The target is xanthine dehydrogenase from Rhodoblastus, possibly a single domain of it.

Target sequence: MNATSFSYFVSAVDADVAVILGTNEFASALAVTLRKNGYHVILSHEPCPPVLRRGMAFDDALYDDPCELDGVRARRAEDAVQLANIAAEPACVAVTPLQLSDLLALRRIQVLIDARLKPSSATPDYRRYVGLSVGLGDHFAIGENCDLAFKAAPTHCFALDDCRARRPCERVVAVDDPAFAFAPARGAWHTPLEIGAAVRSGDLIGRIGASSVRARRDGALVGLARDGLALPEGSPLAEIADGTATTRGVDPSAKLLAKSALTAIKGTVKRHPLK

Starting binder sequence: GEEDEEELEKIIQQLKKVLEEAKKLTPRKLLKMVEENDDDDEETNKAFKEFFEIYVKYAELRKKANKIWDNVSEESQKRYDEIVEKILDVFDGN

The predicted pose of the binder on its target:
Amino acid sequence: MNATSFSYFVSAVDADVAVILGTNEFASALAVTLRKNGYHVILSHEPCPPVLRRGMAFDDALYDDPCELDGVRARRAEDAVQLANIAAEPACVAVTPLQLSDLLALRRIQVLIDARLKPSSATPDYRRYVGLSVGLGDHFAIGENCDLAFKAAPTHCFALDDCRARRPCERVVAVDDPAFAFAPARGAWHTPLEIGAAVRSGDLIGRIGASSVRARRDGALVGLARDGLALPEGSPLAEIADGTATTRGVDPSAKLLAKSALTAIKGTVKRHPLK
Amino acid sequence: GEEDEEELEKIIQQLKKVLEEAKKLTPRKLLKMVEENDDDDEETNKAFKEFFEIYVKYAELRKKANKIWDNVSEESQKRYDEIVEKILDVFDGN
């Protein structure tokens, strides 16, 4: 990182920086909550799996579409200058294709939240590189790979310390759940539908490559992968909820998680000020 | 050993107290408060802080039990697991 990029960050704001990995509904609720509490927030895009609940998320901002959730706007940023400009805007967060390694080179990160919900055999440990490292999902273990851990389930708002996880509760998109539709083969995804559209079982939702993708139940599209994406086989493409379900705005369960996380972050910083 | 068994029993009694506190302020109640109130509602923010303190007690007790886990009887382990499952049921919104 050169001195010019550092100068832009320092001169633009005097607030702590939070970086969130992911652009899904949980990452977006966290971004809204943190921004309203004085953080400058950057969401780093994870391209796979695709974000489904785009009406509840800032993911579309990556493609320069307008995004606003609960009075907070999101804008695309590709470099340090754009990140600094967004940091200076009231009630605005950045969505960026830059990866964590790029962001670490630009500025000290006070709070890092991994909201990608992508368990792997080797969960990275970022504690040495950031002020506070927070993880969403059962693959995070406090004291082993993060400072704080949370579960992304509707009623679980905390997982502060359990090195011996006994009850996995991370929400998993199940192949046999008729709420979801999946890519039967890799290809370019195309859909004429929008978030909130009513569908019936058997209705065509879109096509991926040469394959048709159909609704597996009646309801409303709460999730729909963005038109035009190139996606691998097995990718989730749509989520159908009850026809009366809310399909836009900050998801209440995600807001519960976000407020819980903020409370824990503030409580932890008070006991152990950021380095 | 006998010292570790005594410590685990203390942990179990403290977990029973955590369970009673958690029943009074559940994640389901917090979700309802989030749905019904503004982001800056003072009573809601106080409830989140109170729940955080309950969960910190729980997490500290889990950490203590893990340190002595291999040194206590299977019967004591079972009693511990039973109280933890009840607490997790409350945290799961049941």

All structures and binding effects described here come from computation, not measurement.

## Candidate 1

What happens when the binder takes Leu31 to Tyr, Tyr55 to Glu, Asp81 to Asn and Asp92 to Lys?

Prediction: The candidate ranks lower, so the starting design remains the parent sequence. Tyr55 lay against the target's Phe158, Ala159 and Leu160, whereas Glu only grazes that loop. Lys92 gives up a salt bridge to the target's Arg167, Tyr31 loses the target's Pro252, and the binder shifts. Position 81 makes no lasting contact either way. Any of these losses could contribute.

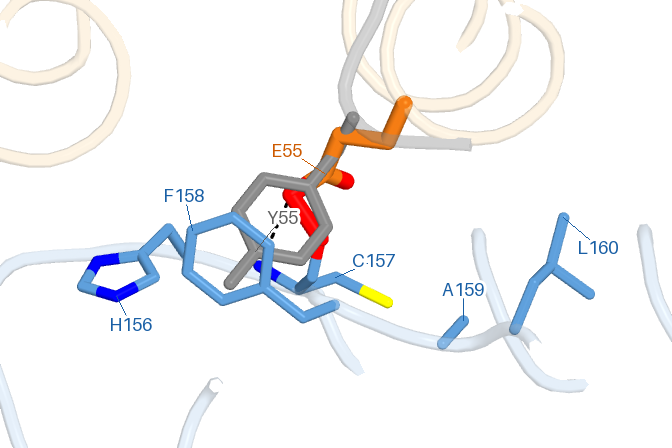
Tyr55 to Glu beside target residues His156 to Leu160, with the old side chain gray, the new one orange and the target blue. The close-ups each come from a single predicted structure, whose polar contacts are dashed; a bond that most other predictions lack is treated as absent in the text.

## Candidate 2

How does the binder fare with Phe52 to Tyr and Tyr55 to Val, both in helix 3?

Prediction: The modelled interaction gets stronger, and this becomes the parent sequence. Tyr52 keeps the ring against the target's Thr263, Ala264 and Gly267, trades Leu160 for Phe158, and adds a hydrogen bond to Arg271. The smaller Val55 retains only the target's Phe158. The new hydroxyl plausibly helps, though neither substitution is tested alone.

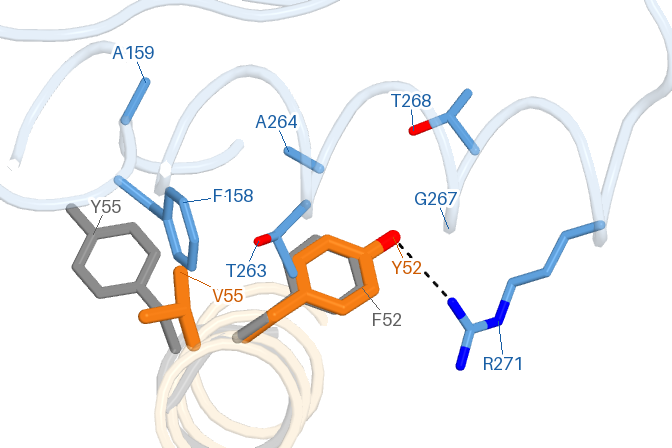
Phe52 to Tyr and Tyr55 to Val, with target residues including Phe158, Thr263 and Arg271.

## Candidate 3

What follows from Asn45 to Asp, Phe48 to Ile, Phe51 to Arg and Arg62 to Lys, all along helix 3?

Prediction: Together they are predicted to stabilize the complex, and all enter the parent sequence. Asp45 turns a hydrogen bond with the target's Lys259 into a salt bridge, and the binder's Asp39 now pairs with that lysine too. Arg62 sat near the target's like-charged Arg164, while Lys62 pairs with its Asp162. Ile48 keeps the target's Leu256 and Lys259 but releases Ser260 and Thr263, and Arg51 only brushes the loop where Phe rested. Better charge matching may outweigh the lost packing.

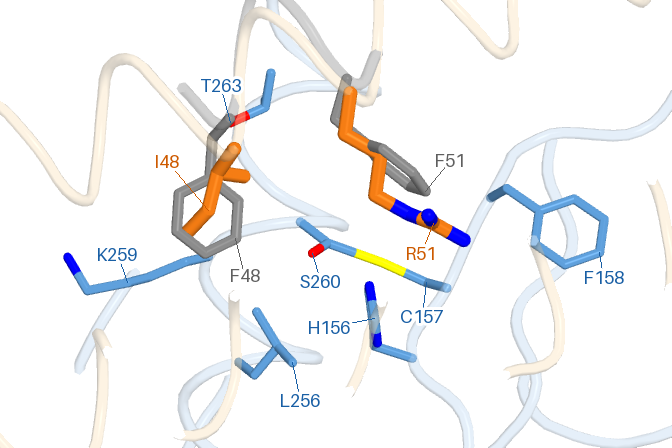
Phe48 to Ile and Phe51 to Arg, with target residues including Phe158, Leu256 and Lys259.

## Candidate 4

What do Leu30 to Phe and Val34 to Ile do in binder helix 2?

Prediction: This is expected to be a much weaker binder and is dropped. Phe30 still meets the target's Leu256, and Ile34 adds Pro252 and Lys259 to valine's contacts. Yet the binder's Lys49 leaves the target's Thr263, and Tyr52 loses its bond to Arg271. Extra bulk here may unseat helix 3.

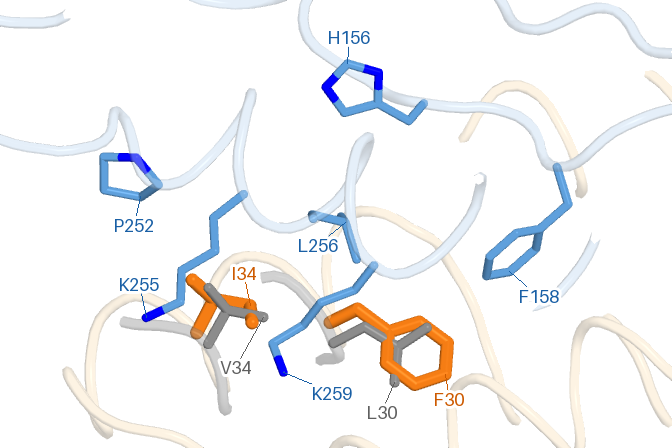
Leu30 to Phe and Val34 to Ile, with target residues including Pro252, Lys255 and Leu256.

## Candidate 5

Where do Lys49 to Arg and Val55 to Glu leave the binder?

Prediction: It ranks about level, and the parent sequence stays. Arg49 only skims the target's Thr263, where Lys rested. Glu55 keeps the target's Phe158 and adds Leu160, presumably through its methylene groups. Glutamate is tolerated here, which cautions against blaming it alone for candidate 1.

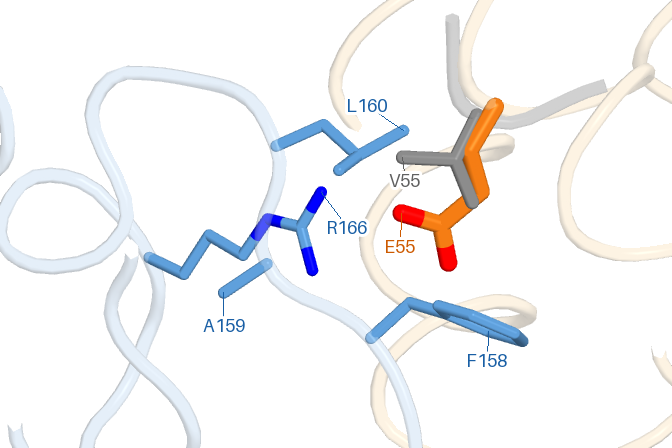
Val55 to Glu, with the target's Phe158, Ala159, Leu160 and Arg166.

## Candidate 6

What is the effect of Ile48 to Glu and Lys62 to Asp in helix 3?

Prediction: The modelled interaction gets far weaker, and neither is kept. Glu48 hydrogen bonds to the target's Ser260 and Thr263 but abandons Leu256. Asp62 pairs with the target's Arg167 in place of Asp162, and the binder repositions. The new polar contacts apparently cannot replace the hydrophobic contact and original charge pair.

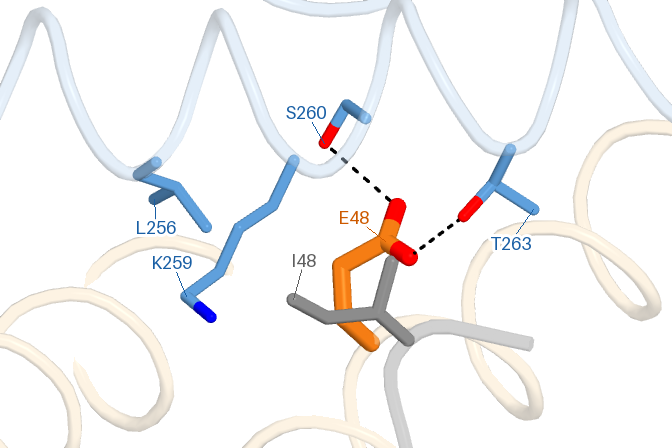
Ile48 to Glu, with the target's Leu256, Lys259, Ser260 and Thr263.

## Candidate 7

How about Asp39 to Glu in a binder loop, with Asp92 to Asn in helix 4?

Prediction: The pair is predicted to destabilize the complex and is set aside. Asp39 formed salt bridges with the target's Lys36 and Lys259; the longer Glu keeps the first but holds Lys259 only through a backbone hydrogen bond. Neutral Asn92 trades a salt bridge with the target's Lys151 for a hydrogen bond to His156.

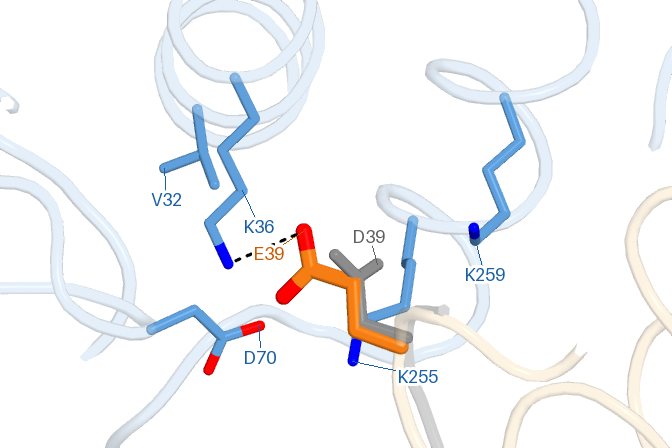
Asp39 to Glu, with target residues including Lys36, Asp70 and Lys259.

## Candidate 8

What comes of Leu31 to Gln, Arg51 to His, Val55 to Ile and Val56 to Asp?

Prediction: The candidate ranks far lower and is discarded. In the parent sequence, Leu31 covers the target's Pro252 and Ser253, Val55 meets Phe158, and positions 51 and 56 make only glancing contact. Replacing hydrophobic residues with polar ones may hurt, but no reliable bound arrangement emerges, so the cause stays open.

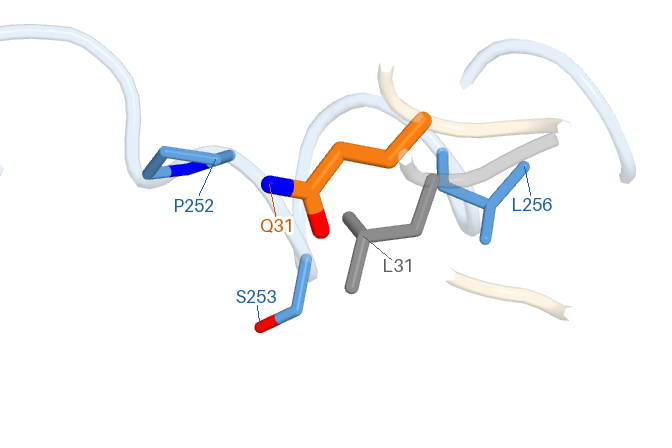
Leu31 to Gln, with the target's Pro252, Ser253 and Leu256.

## Candidate 9

How does the binder respond to Lys49 to Arg, Val55 to Ile, Leu88 to Asp and Asp92 to Asn?

Prediction: The modelled interaction is essentially unchanged, so the parent sequence stands. Arg49 loosens contact with the target's Thr263, and Ile55 moves from Phe158 to Leu160. Asp88 leaves the target's Ala165 and sits near the like-charged Asp162, while binder positions 89 and 92 lose their salt bridges. Helix 4 seems forgiving, which points toward Glu39 as the liability in candidate 7.

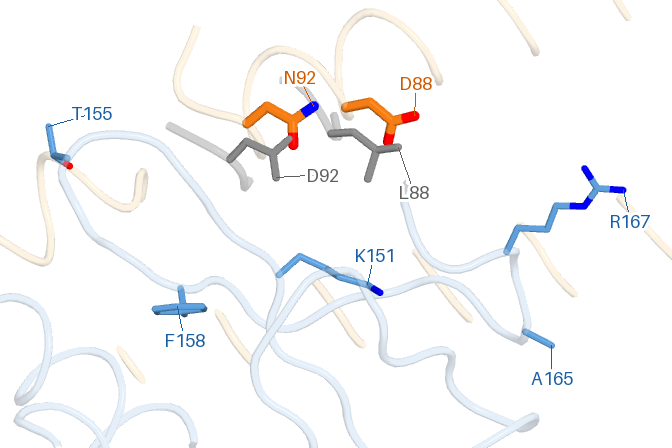
Leu88 to Asp and Asp92 to Asn, with target residues including Lys151, Ala165 and Arg167.

## Candidate 10

What if binder helix 3 takes Lys63 to Glu and Asn66 to Asp?

Prediction: The ranking hardly moves, and neither is adopted. Glu63 forfeits a salt bridge with the target's Asp161, while Asp66 gains one with Arg164, where Asn had no stable partner. The exchange may cancel out, although the salt bridges from helix 4 also disappear.

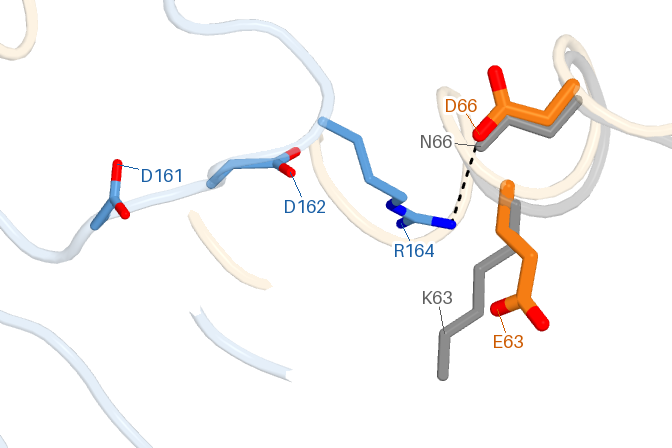
Lys63 to Glu and Asn66 to Asp, with the target's Asp161, Asp162 and Arg164.

## Candidate 11

What results from Leu30 to Trp, Glu35 to Asp, Val84 to Ala and Asn94 to Asp?

Prediction: A far weaker binder is expected, and the parent sequence is retained. Leu30 and Glu35 had rested on the target's Leu256 and Pro252, while positions 84 and 94 had no regular partners. Tryptophan may be too large, but the model cannot place this binder with confidence.

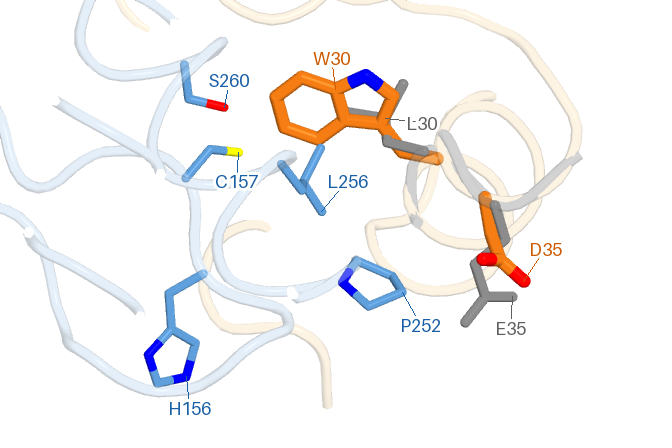
Leu30 to Trp and Glu35 to Asp, with target residues including Pro252 and Leu256.

## Candidate 12

How do Arg51 to Asn, Tyr52 to Phe, Asn66 to Asp and Leu88 to Glu play out?

Prediction: This combination ranks lower and goes no further. Lacking the hydroxyl, Phe52 loses the target's Arg271, and it trades Gly267 for Leu160. Asn51 and Asp66 find no lasting partners, and Glu88 moves from the target's Ala165 to Arg167. Alongside candidate 2, this suggests that the tyrosine matters, without isolating it.

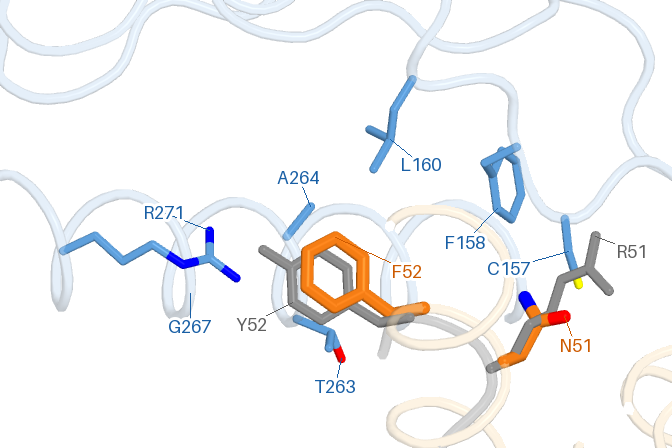
Tyr52 to Phe and Arg51 to Asn, with target residues including Phe158, Thr263 and Arg271.

## Candidate 13

What happens with Arg28 to Glu, Leu30 to Arg, Leu31 to Thr and Leu88 to Met?

Prediction: These are predicted to destabilize the complex greatly, and none is kept. The binder has no dependable placement, so new contacts are unknown. Arg28 had no consistent partner, and Leu88 touched the target's Ala165. A plausible cost is losing the helix 2 leucines that covered the target's Pro252 and Leu256.

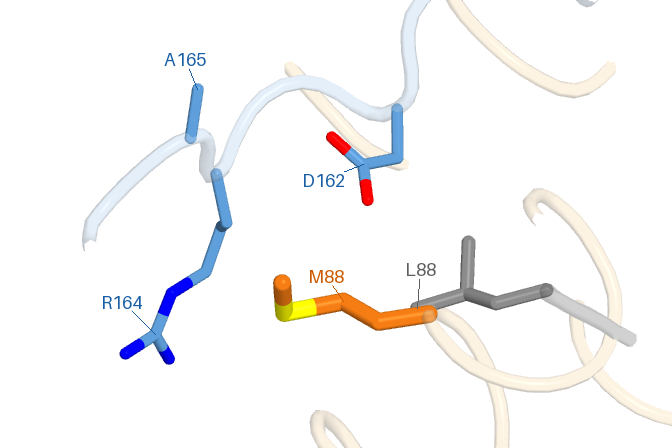
Leu88 to Met, with the target's Asp162, Arg164 and Ala165.

## Candidate 14

Where does the binder stand with Ile48 to His and Leu88 to Glu?

Prediction: It ranks much lower, leaving the parent sequence in place. His48 adds the target's Ser260 and Thr263 to isoleucine's contacts, but the binder's Asp39 loses its Lys259 salt bridge and Tyr52 switches from Arg271 to the Thr268 backbone. Glu88 leaves the target's Ala165. As with glutamate, a polar group at position 48 may suit this site poorly.

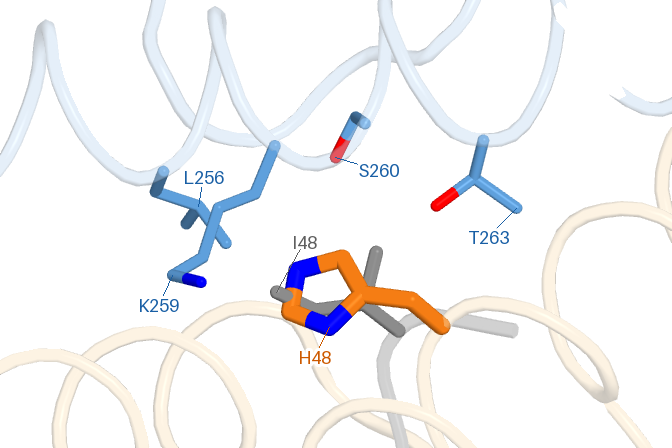
Ile48 to His, with the target's Leu256, Lys259, Ser260 and Thr263.

## Candidate 15

What do Leu31 to Met and Asp39 to Glu bring?

Prediction: The modelled interaction gets weaker, and both are declined. Met31 keeps leucine's contacts and adds the target's Leu256, but Glu39 loses the salt bridges to Lys36 and Lys259 while remaining near the like-charged Asp70. The binder also settles differently. With candidate 7, this suggests that side-chain length matters as well as charge.

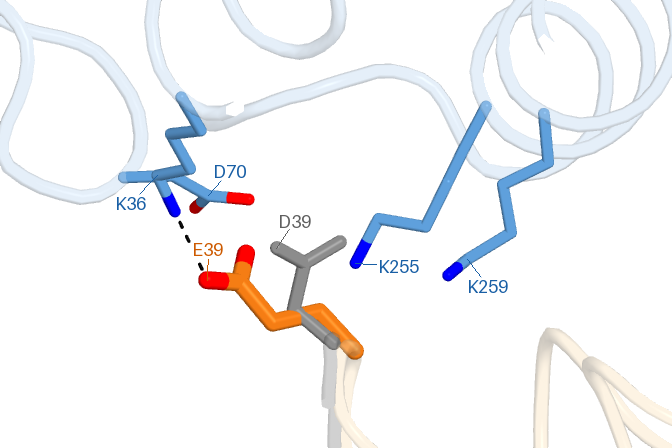
Asp39 to Glu, with the target's Lys36, Asp70, Lys255 and Lys259.

## What the target favors

Candidate 3 is the best design overall, ranking far above the start with a confidently predicted interface. It carries Asn45 to Asp, Phe48 to Ile, Phe51 to Arg, Phe52 to Tyr, Tyr55 to Val and Arg62 to Lys.

Final binder sequence: GEEDEEELEKIIQQLKKVLEEAKKLTPRKLLKMVEENDDDDEETDKAIKERYEIVVKYAELKKKANKIWDNVSEESQKRYDEIVEKILDVFDGN

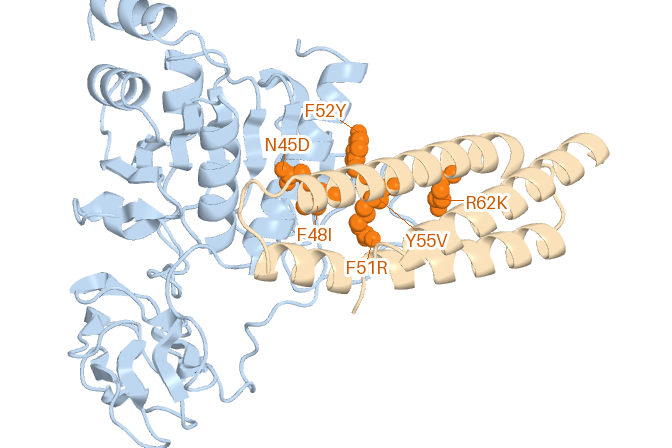
The whole final complex, with the target pale blue, the binder pale orange and side chains that differ from the start as orange spheres.

The predictions favor moderately sized aliphatic side chains at binder positions 30, 31, 34 and 48, covering the target helix around Pro252 and Leu256. They favor aspartates at 39 and 45 around the target's Lys259, tyrosine at 52 reaching Arg271, and lysine at 62 facing Asp162. Binder positions 49, 55, 63, 66, 88 and 92 appear more tolerant.

Because substitutions always came in groups, these preferences are inferences. The predictions argue against bulky or polar replacements on the hydrophobic face of helix 2, polar residues at 48, a longer acid at 39, and losing the hydroxyl at 52.